# Mutating a minibinder against an AsnC family protein

The target is an AsnC family protein from Ligilactobacillus ruminis.

Target sequence: MNITEAVNAILKRYPDYGYDIFLDLNEIKDDDLQEAVRFIAGMRRRCHTEPKRSQKNNRETLKDMIKKRYSYKDIAKATGLTESTVGRKVSDYGLKRLYHQMHPYVCPPGIRPGVRMICLNIETGEQKIFSSMNKAEKAFWFREGYLRDKTKGGKCYIENGWEFRRGD

Starting binder: SEAAFNRTIKVMHIQLAIAFGGLEDDEDAMRNRRRGMRLINDALRRRGSMSEADLEDVNRQVDQIVEDFAASR

Computed backbone of the complex, before any changes:
Amino acid sequence: MNITEAVNAILKRYPDYGYDIFLDLNEIKDDDLQEAVRFIAGMRRRCHTEPKRSQKNNRETLKDMIKKRYSYKDIAKATGLTESTVGRKVSDYGLKRLYHQMHPYVCPPGIRPGVRMICLNIETGEQKIFSSMNKAEKAFWFREGYLRDKTKGGKCYIENGWEFRRGD
Amino acid sequence: SEAAFNRTIKVMHIQLAIAFGGLEDDEDAMRNRRRGMRLINDALRRRGSMSEADLEDVNRQVDQIVEDFAASR
Repeated sequence: MNITEAVNAILKRYPDYGYDIFLDLNEIKDDDLQEAVRFIAGMRRRCHTEPKRSQKNNRETLKDMIKKRYSYKDIAKATGLTESTVGRKVSDYGLKRLYHQMHPYVCPPGIRPGVRMICLNIETGEQKIFSSMNKAEKAFWFREGYLRDKTKGGKCYIENGWEFRRGD
Repeated sequence: SEAAFNRTIKVMHIQLAIAFGGLEDDEDAMRNRRRGMRLINDALRRRGSMSEADLEDVNRQVDQIVEDFAASR
């Protein structure tokens, strides 16, 4: 398969899509288009890699270790970096969300977990639980500290059809 | 046909967007994007005199720019 074939396969199904859909392929769920989607995603990923010997070695290596469920301590040992430097690189490379997916709600020894935030859609009953108030603030496009302020003292807070409250 | 020409032009723009979209600060990427855009613009200027085979050759050259850039990364 080449890039022309992959693009044409998608345009045959979605002729009204502009070129911007090809920058975010998450919109394409069709099983019979997944080979084309994977090809385009792979091409874009290669094009967006820094020259081979500098950035690719740093970020993709870190990403692979995170996917293998390496902790910051394990990554530090494997790379010769400090845990502090590993944490900064994970954050700077935008890998912090991936890390938490591979290590769900795990706190380092001696650190308390963040205050959980329970979000309930009052019309549908959909519930979203976040391991910290900051994560809920980001997910709902609030400024840092907004939900902390609104739920202070254990109050429930309702905005835009969602109820926010602190969990245990 | 006019529709086939326009579709091939659209496909080539999409290829450049896939490869180079978001790399505005990468000088090597932007140099290669400009090479691709020159081929597309030349095809547009020659629309009335381009055969279907000529346009497919332009498309192949744009494909090659993208593949060569990807291989260089």

Every structure and binding change here is a model's prediction, not a measurement.

## The binder's third helix

The first variant changes the binder's glutamate 52 to glutamine, at a position with no steady target contact. Binding is predicted to match the reference, meaning the best design so far, here the starting binder. Gln52 makes no steady contact either, so the reference stays.

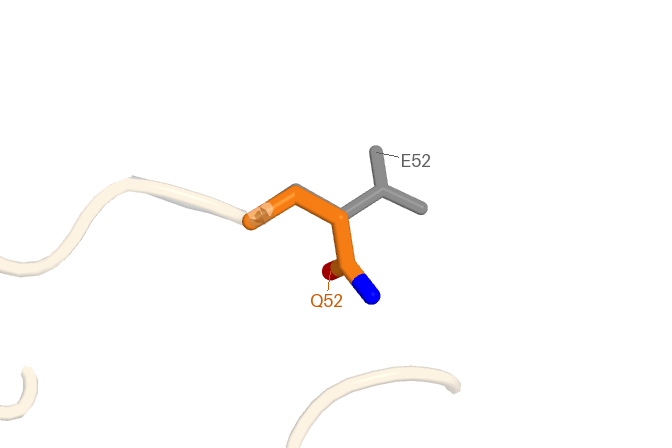
Glutamate 52 to glutamine, with no target residue close enough to draw; in close-ups, old side chains are gray, new ones orange and target residues blue. Here and below, any dashes link polar atoms that lie close in one sampled model; the text follows the consensus of the predictions, so the two can differ.

Aspartate 54 to glutamate lengthens another side chain with no lasting hold on the target. The modelled interface is about as good as the reference's. Glu54 keeps the charge and still finds no partner.

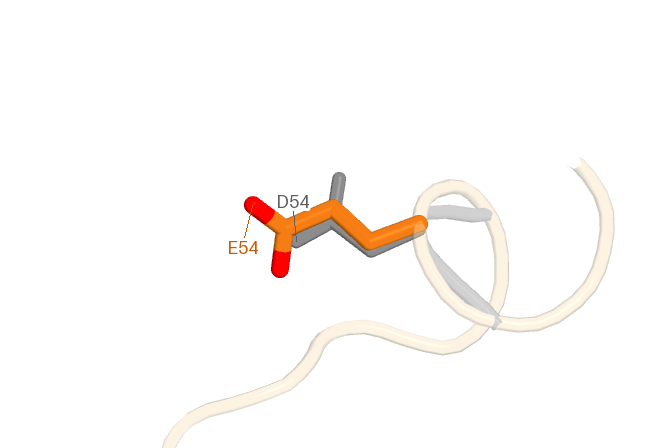
Aspartate 54 to glutamate, with no target residue in range.

## The first helix, its loop and the binder's tail

Next come lysine 10 to arginine, glycine 21 to isoleucine and leucine 23 to phenylalanine. Lys10 hydrogen-bonds to the target backbone at Pro15 and Tyr17. In the loop, Gly21's backbone bonds to target Arg44 and His48, and the binder's Leu23 rests on His48.

Predicted binding weakens. Arg10 keeps both bonds and Phe23 adds target Cys47, but Ile21 loses the His48 bond. The loop may need glycine's flexibility, though the three mutations cannot be separated.

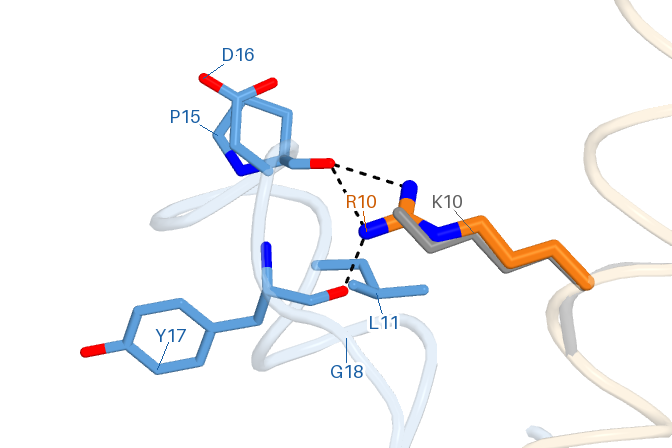
Lysine 10 to arginine, near target Pro15 and Tyr17.

Another variant combines valine 11 to threonine, alanine 70 to proline and arginine 73 to histidine. Val11 touches target Thr4 and Val7, Ala70 touches Arg46, and the terminal Arg73 lies against Arg46, Cys47 and Thr49.

Expected binding is far worse, and the model cannot place the binder with confidence. Proline may disrupt the third helix, but the other two mutations could also contribute.

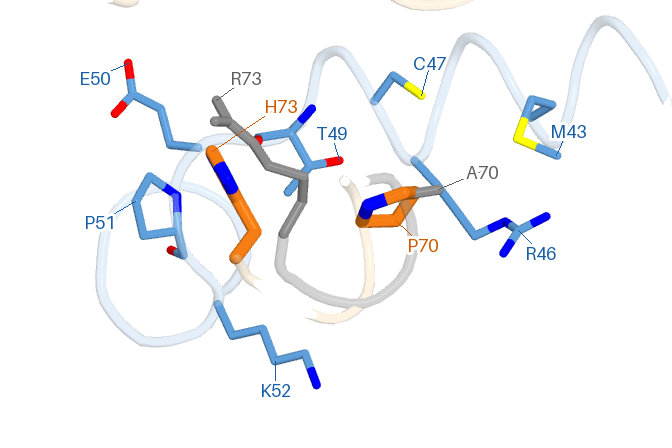
Alanine 70 to proline and arginine 73 to histidine, overlaid on the earlier pose near target Arg46, Cys47 and Thr49.

Arginine 7 to glutamine alters a first-helix residue that only grazes target Asn8. The prediction is on par with the reference, which stays. Gln7 brushes Asn8 and Leu11, suggesting that the charge here matters little.

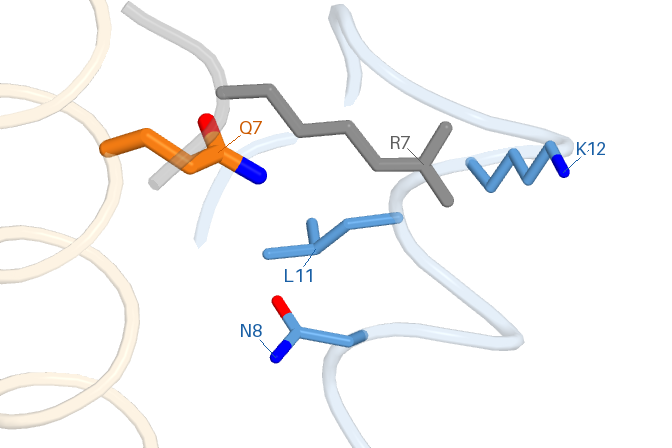
Arginine 7 to glutamine, beside target Asn8, Leu11 and Lys12.

Isoleucine 14 to lysine replaces a side chain nestled among target Val7, Leu11, Tyr19 and Phe22. Predicted binding falls sharply. Lys14 retains only Leu11 from that group and bonds to the Tyr17 backbone, while the binder's Lys10 loses both backbone bonds. A charge probably suits this hydrophobic patch poorly.

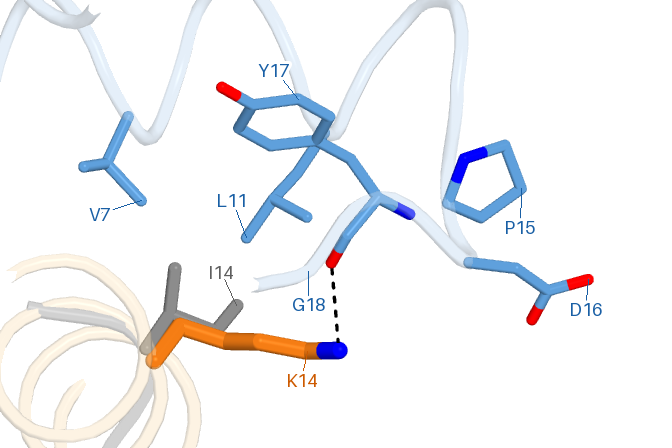
Isoleucine 14 to lysine, near target Val7, Leu11 and Tyr17.

Isoleucine 14 to arginine replaces the same four contacts' partner with a longer side chain. The computed interface is worse than the reference's, though less drastically. Arg14 also reaches the target's Tyr17 backbone but gives up all the packing. One hydrogen bond apparently cannot pay for that, and Ile14 stays.

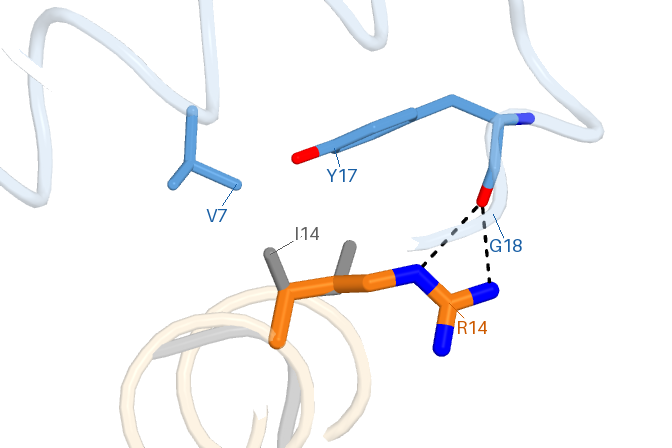
Isoleucine 14 to arginine, near target Val7, Tyr17 and Gly18.

Glutamine 15 to methionine changes a first-helix residue that leans on target Ile3 and hydrogen-bonds to Thr4. Binding is predicted to improve, and this becomes the reference.

Met15 packs against both residues. The binder shifts, losing two hydrogen bonds elsewhere, while its Asp63 gains contacts with target Asn2 and the Thr4 backbone. A flexible, nonpolar side chain likely fits this spot better than an amide.

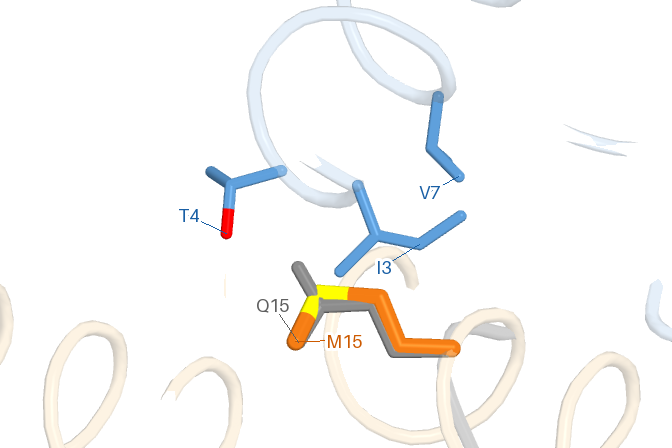
Glutamine 15 to methionine, beside target Ile3, Thr4 and Val7.

## Across the first and third helices

Glycine 21 to valine comes with valine 66 to tyrosine and glutamate 67 to leucine. Gly21 supplies backbone bonds to target Arg44 and His48, Val66 sits against Met43, and Glu67 skims Asn2, Ile3 and Met43.

The prediction is far worse than the reference, with no reliable binding arrangement. Crowding at position 21 or 66 is plausible, but neither is tested alone.

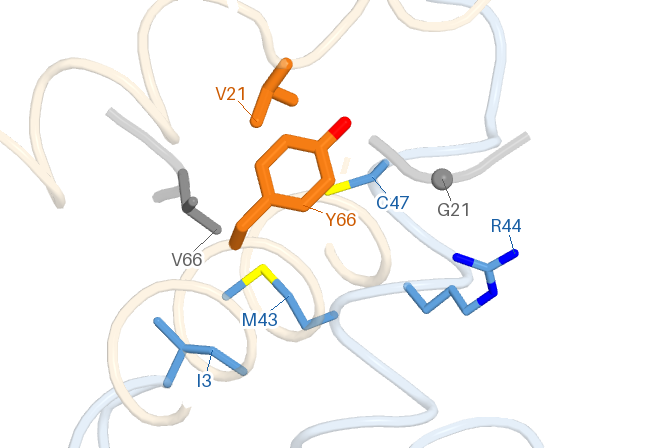
Glycine 21 to valine and valine 66 to tyrosine, overlaid on the earlier pose near target Met43, Arg44 and Cys47.

The next variant has alanine 17 to histidine, glutamate 52 to glutamine and aspartate 63 to glutamine. Ala17 hardly reaches target Tyr19, Phe22 and Arg44, Glu52 has no steady partner, and Asp63 touches Asn2 and bonds to Thr4.

Modelled binding strengthens, so all three join Met15 in the reference. His17 packs against target Tyr19 and Leu23 and hydrogen-bonds to Asp20. Gln63 keeps Asn2 and one Thr4 bond, while Gln52 remains free. Histidine may fill space that alanine leaves empty, although this variant cannot assign credit.

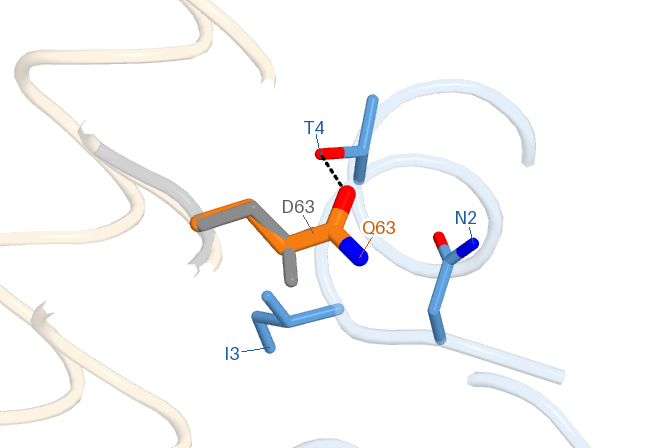
Aspartate 63 to glutamine, beside target Asn2, Ile3 and Thr4.

Histidine 17 to aspartate, glutamine 63 to tyrosine and phenylalanine 69 to glutamate follow together. His17 and Gln63 hold the contacts just described, and Phe69 covers target Cys47.

Predicted binding drops far below the reference. Asp17 only grazes target Arg44, Tyr63 touches Asn2 and Ile3 without bonding to Thr4, and Glu69 has no steady contact. Repulsion between Asp17 and the target's Asp20 may add to these losses.

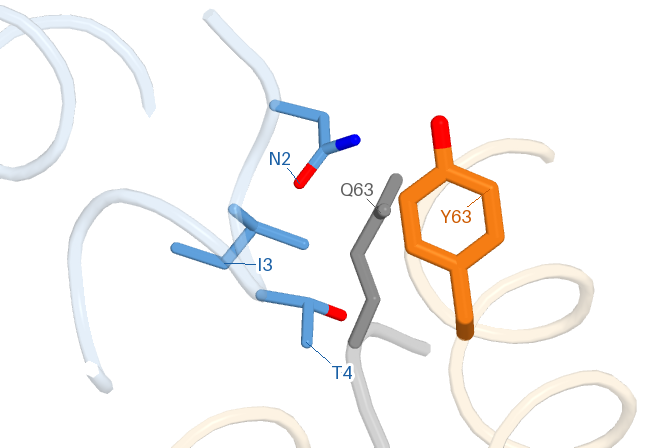
Glutamine 63 to tyrosine, beside target Asn2, Ile3 and Thr4.

Phenylalanine 69 to tryptophan enlarges the ring on target Cys47. The modelled interface is roughly equal to the reference's, so Phe69 stays. Trp69 keeps the packing and adds a bond to the Cys47 backbone, suggesting that either aromatic ring serves.

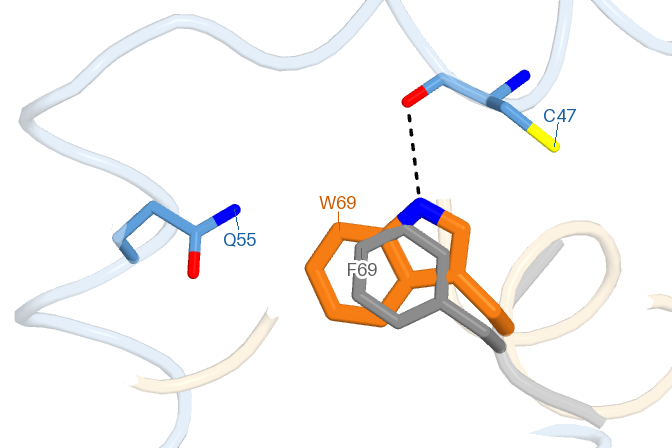
Phenylalanine 69 to tryptophan, near target Cys47 and Gln55.

Histidine 17 to arginine is combined with glutamate 24 to glutamine and glutamate 67 to serine. His17 engages target Tyr19, Asp20 and Leu23, while the loop's Glu24 skims Gly94 and Glu67 skims Asn2 and Met43.

Binding is expected to be much weaker. Arg17 lies against target Phe22 and forms no salt bridge with Asp20, while Gln24 and Ser67 touch little or nothing. The binder's Lys10, His13 and Ile14 all lose contacts, so the first helix may be poorly seated.

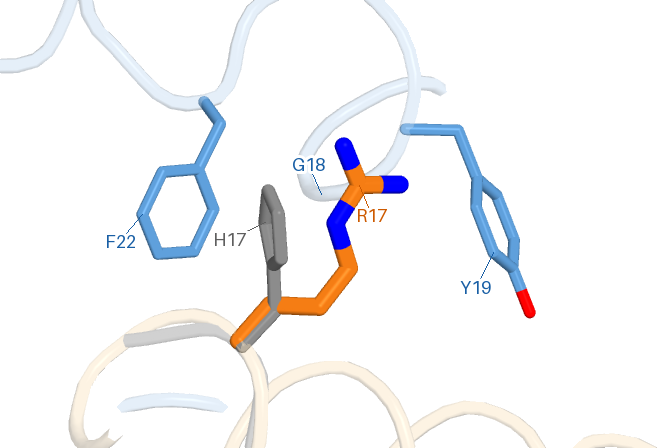
Histidine 17 to arginine, near target Gly18, Tyr19 and Phe22.

Methionine 15 to glutamine and histidine 17 to alanine restore two starting residues, alongside glutamine 61 to arginine. Met15 covers target Ile3 and Thr4, His17 spans Tyr19, Asp20 and Leu23, and Gln61 has no steady partner.

The computed interface is worse than the reference's. Gln15 regains its Thr4 bond, Ala17 reaches only Tyr19, and Arg61 stays free. The two reversions are the likelier cause.

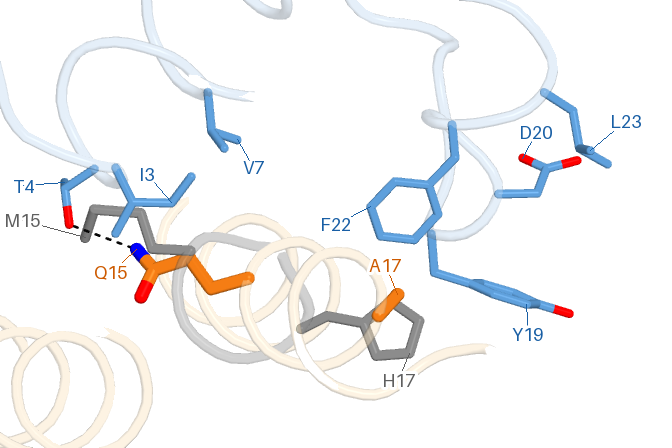
Methionine 15 to glutamine and histidine 17 to alanine, with target Ile3, Thr4, Tyr19, Asp20 and Leu23.

Histidine 17 to alanine alone removes the ring that meets target Tyr19, Asp20 and Leu23. Predicted binding is weaker than the reference's. Ala17 makes only glancing contacts and no Asp20 bond. This isolates a contribution from His17, probably through both packing and hydrogen bonding, and it stays.

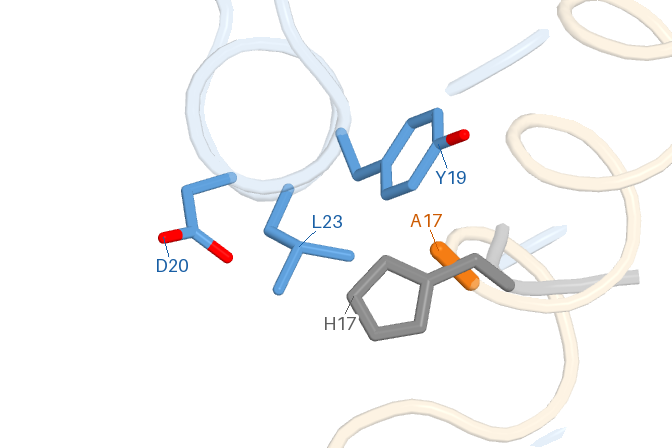
Histidine 17 to alanine, beside target Tyr19, Asp20 and Leu23.

## The binder's second helix

Leucine 44 to tyrosine changes a residue with no steady target contact. Binding is predicted to stay about the same, and the reference stands. Tyr44 touches target Glu126 and Gln127 and bonds to the latter's backbone, while the binder's His13 loses its bond to Tyr19. The gain and loss may cancel.

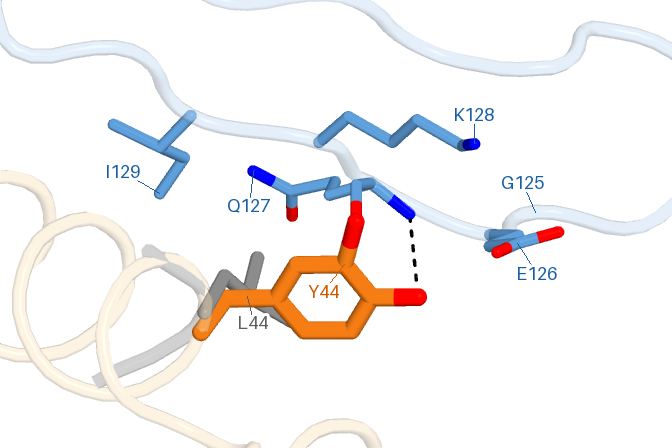
Leucine 44 to tyrosine, near target Glu126 and Gln127.

Glutamate 27 to leucine comes with aspartate 28 to methionine and phenylalanine 69 to methionine. Glu27 touches target Tyr93 and the like-charged Asp92, Asp28 grazes Gln55, and Phe69 covers Cys47.

The modelled interface is worse than the reference's. In a shifted pose, Leu27 meets target Asn58, Leu62, Thr79, Leu81 and Lys89, Met28 brushes Asn58 and Thr61, and Met69 keeps Cys47. The binder's Arg73 loses its Thr49 bond and Pro51 contact, but the contacts do not clearly explain the decline.

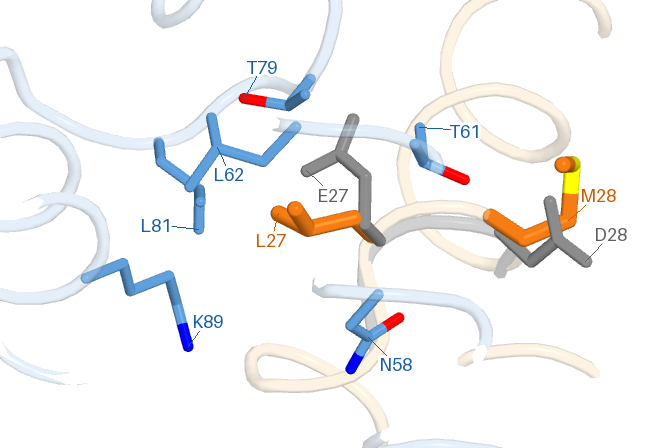
Glutamate 27 to leucine and aspartate 28 to methionine, near target Asn58, Thr61, Leu62 and Thr79.

## What this target wants

The best design carries Met15, His17, Gln52 and Gln63. Its interface is modelled with confidence, and it is predicted to bind far better than the starting binder.

Final binder: SEAAFNRTIKVMHIMLHIAFGGLEDDEDAMRNRRRGMRLINDALRRRGSMSQADLEDVNRQVQQIVEDFAASR

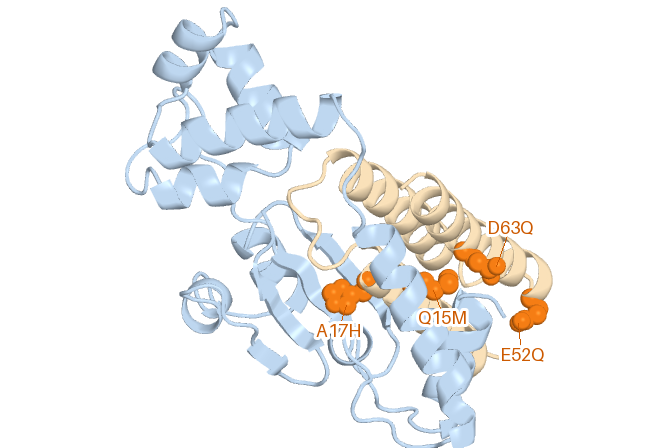
The final complex, with the target pale blue, the binder pale orange and side chains that differ from the start as orange spheres.

The predictions favor a first helix that lays nonpolar side chains on the target: Ile14 on Val7, Leu11, Tyr19 and Phe22, and Met15 on Ile3 and Thr4. Next to them, they favor His17, which packs on target Tyr19 and Leu23 while bonding to Asp20. Single mutations support all three. The binder's Ile18, never mutated, extends the packing to target Phe22, Ile40 and Arg44.

Around this core, the best design keeps Lys10 bonded to the target backbone, Gly21 in the loop, a polar residue at 63 for Thr4, Val66 on Met43, an aromatic ring at 69 on Cys47, and Arg73 along the Thr49 loop. Binder positions 7, 44, 52 and 54 tolerate the mutations tried.

The predictions argue against a positive charge at binder position 14 and alanine at 17. Charged residues at 17, branched residues at 21 and proline at 70 also look risky, though they appear only alongside other mutations.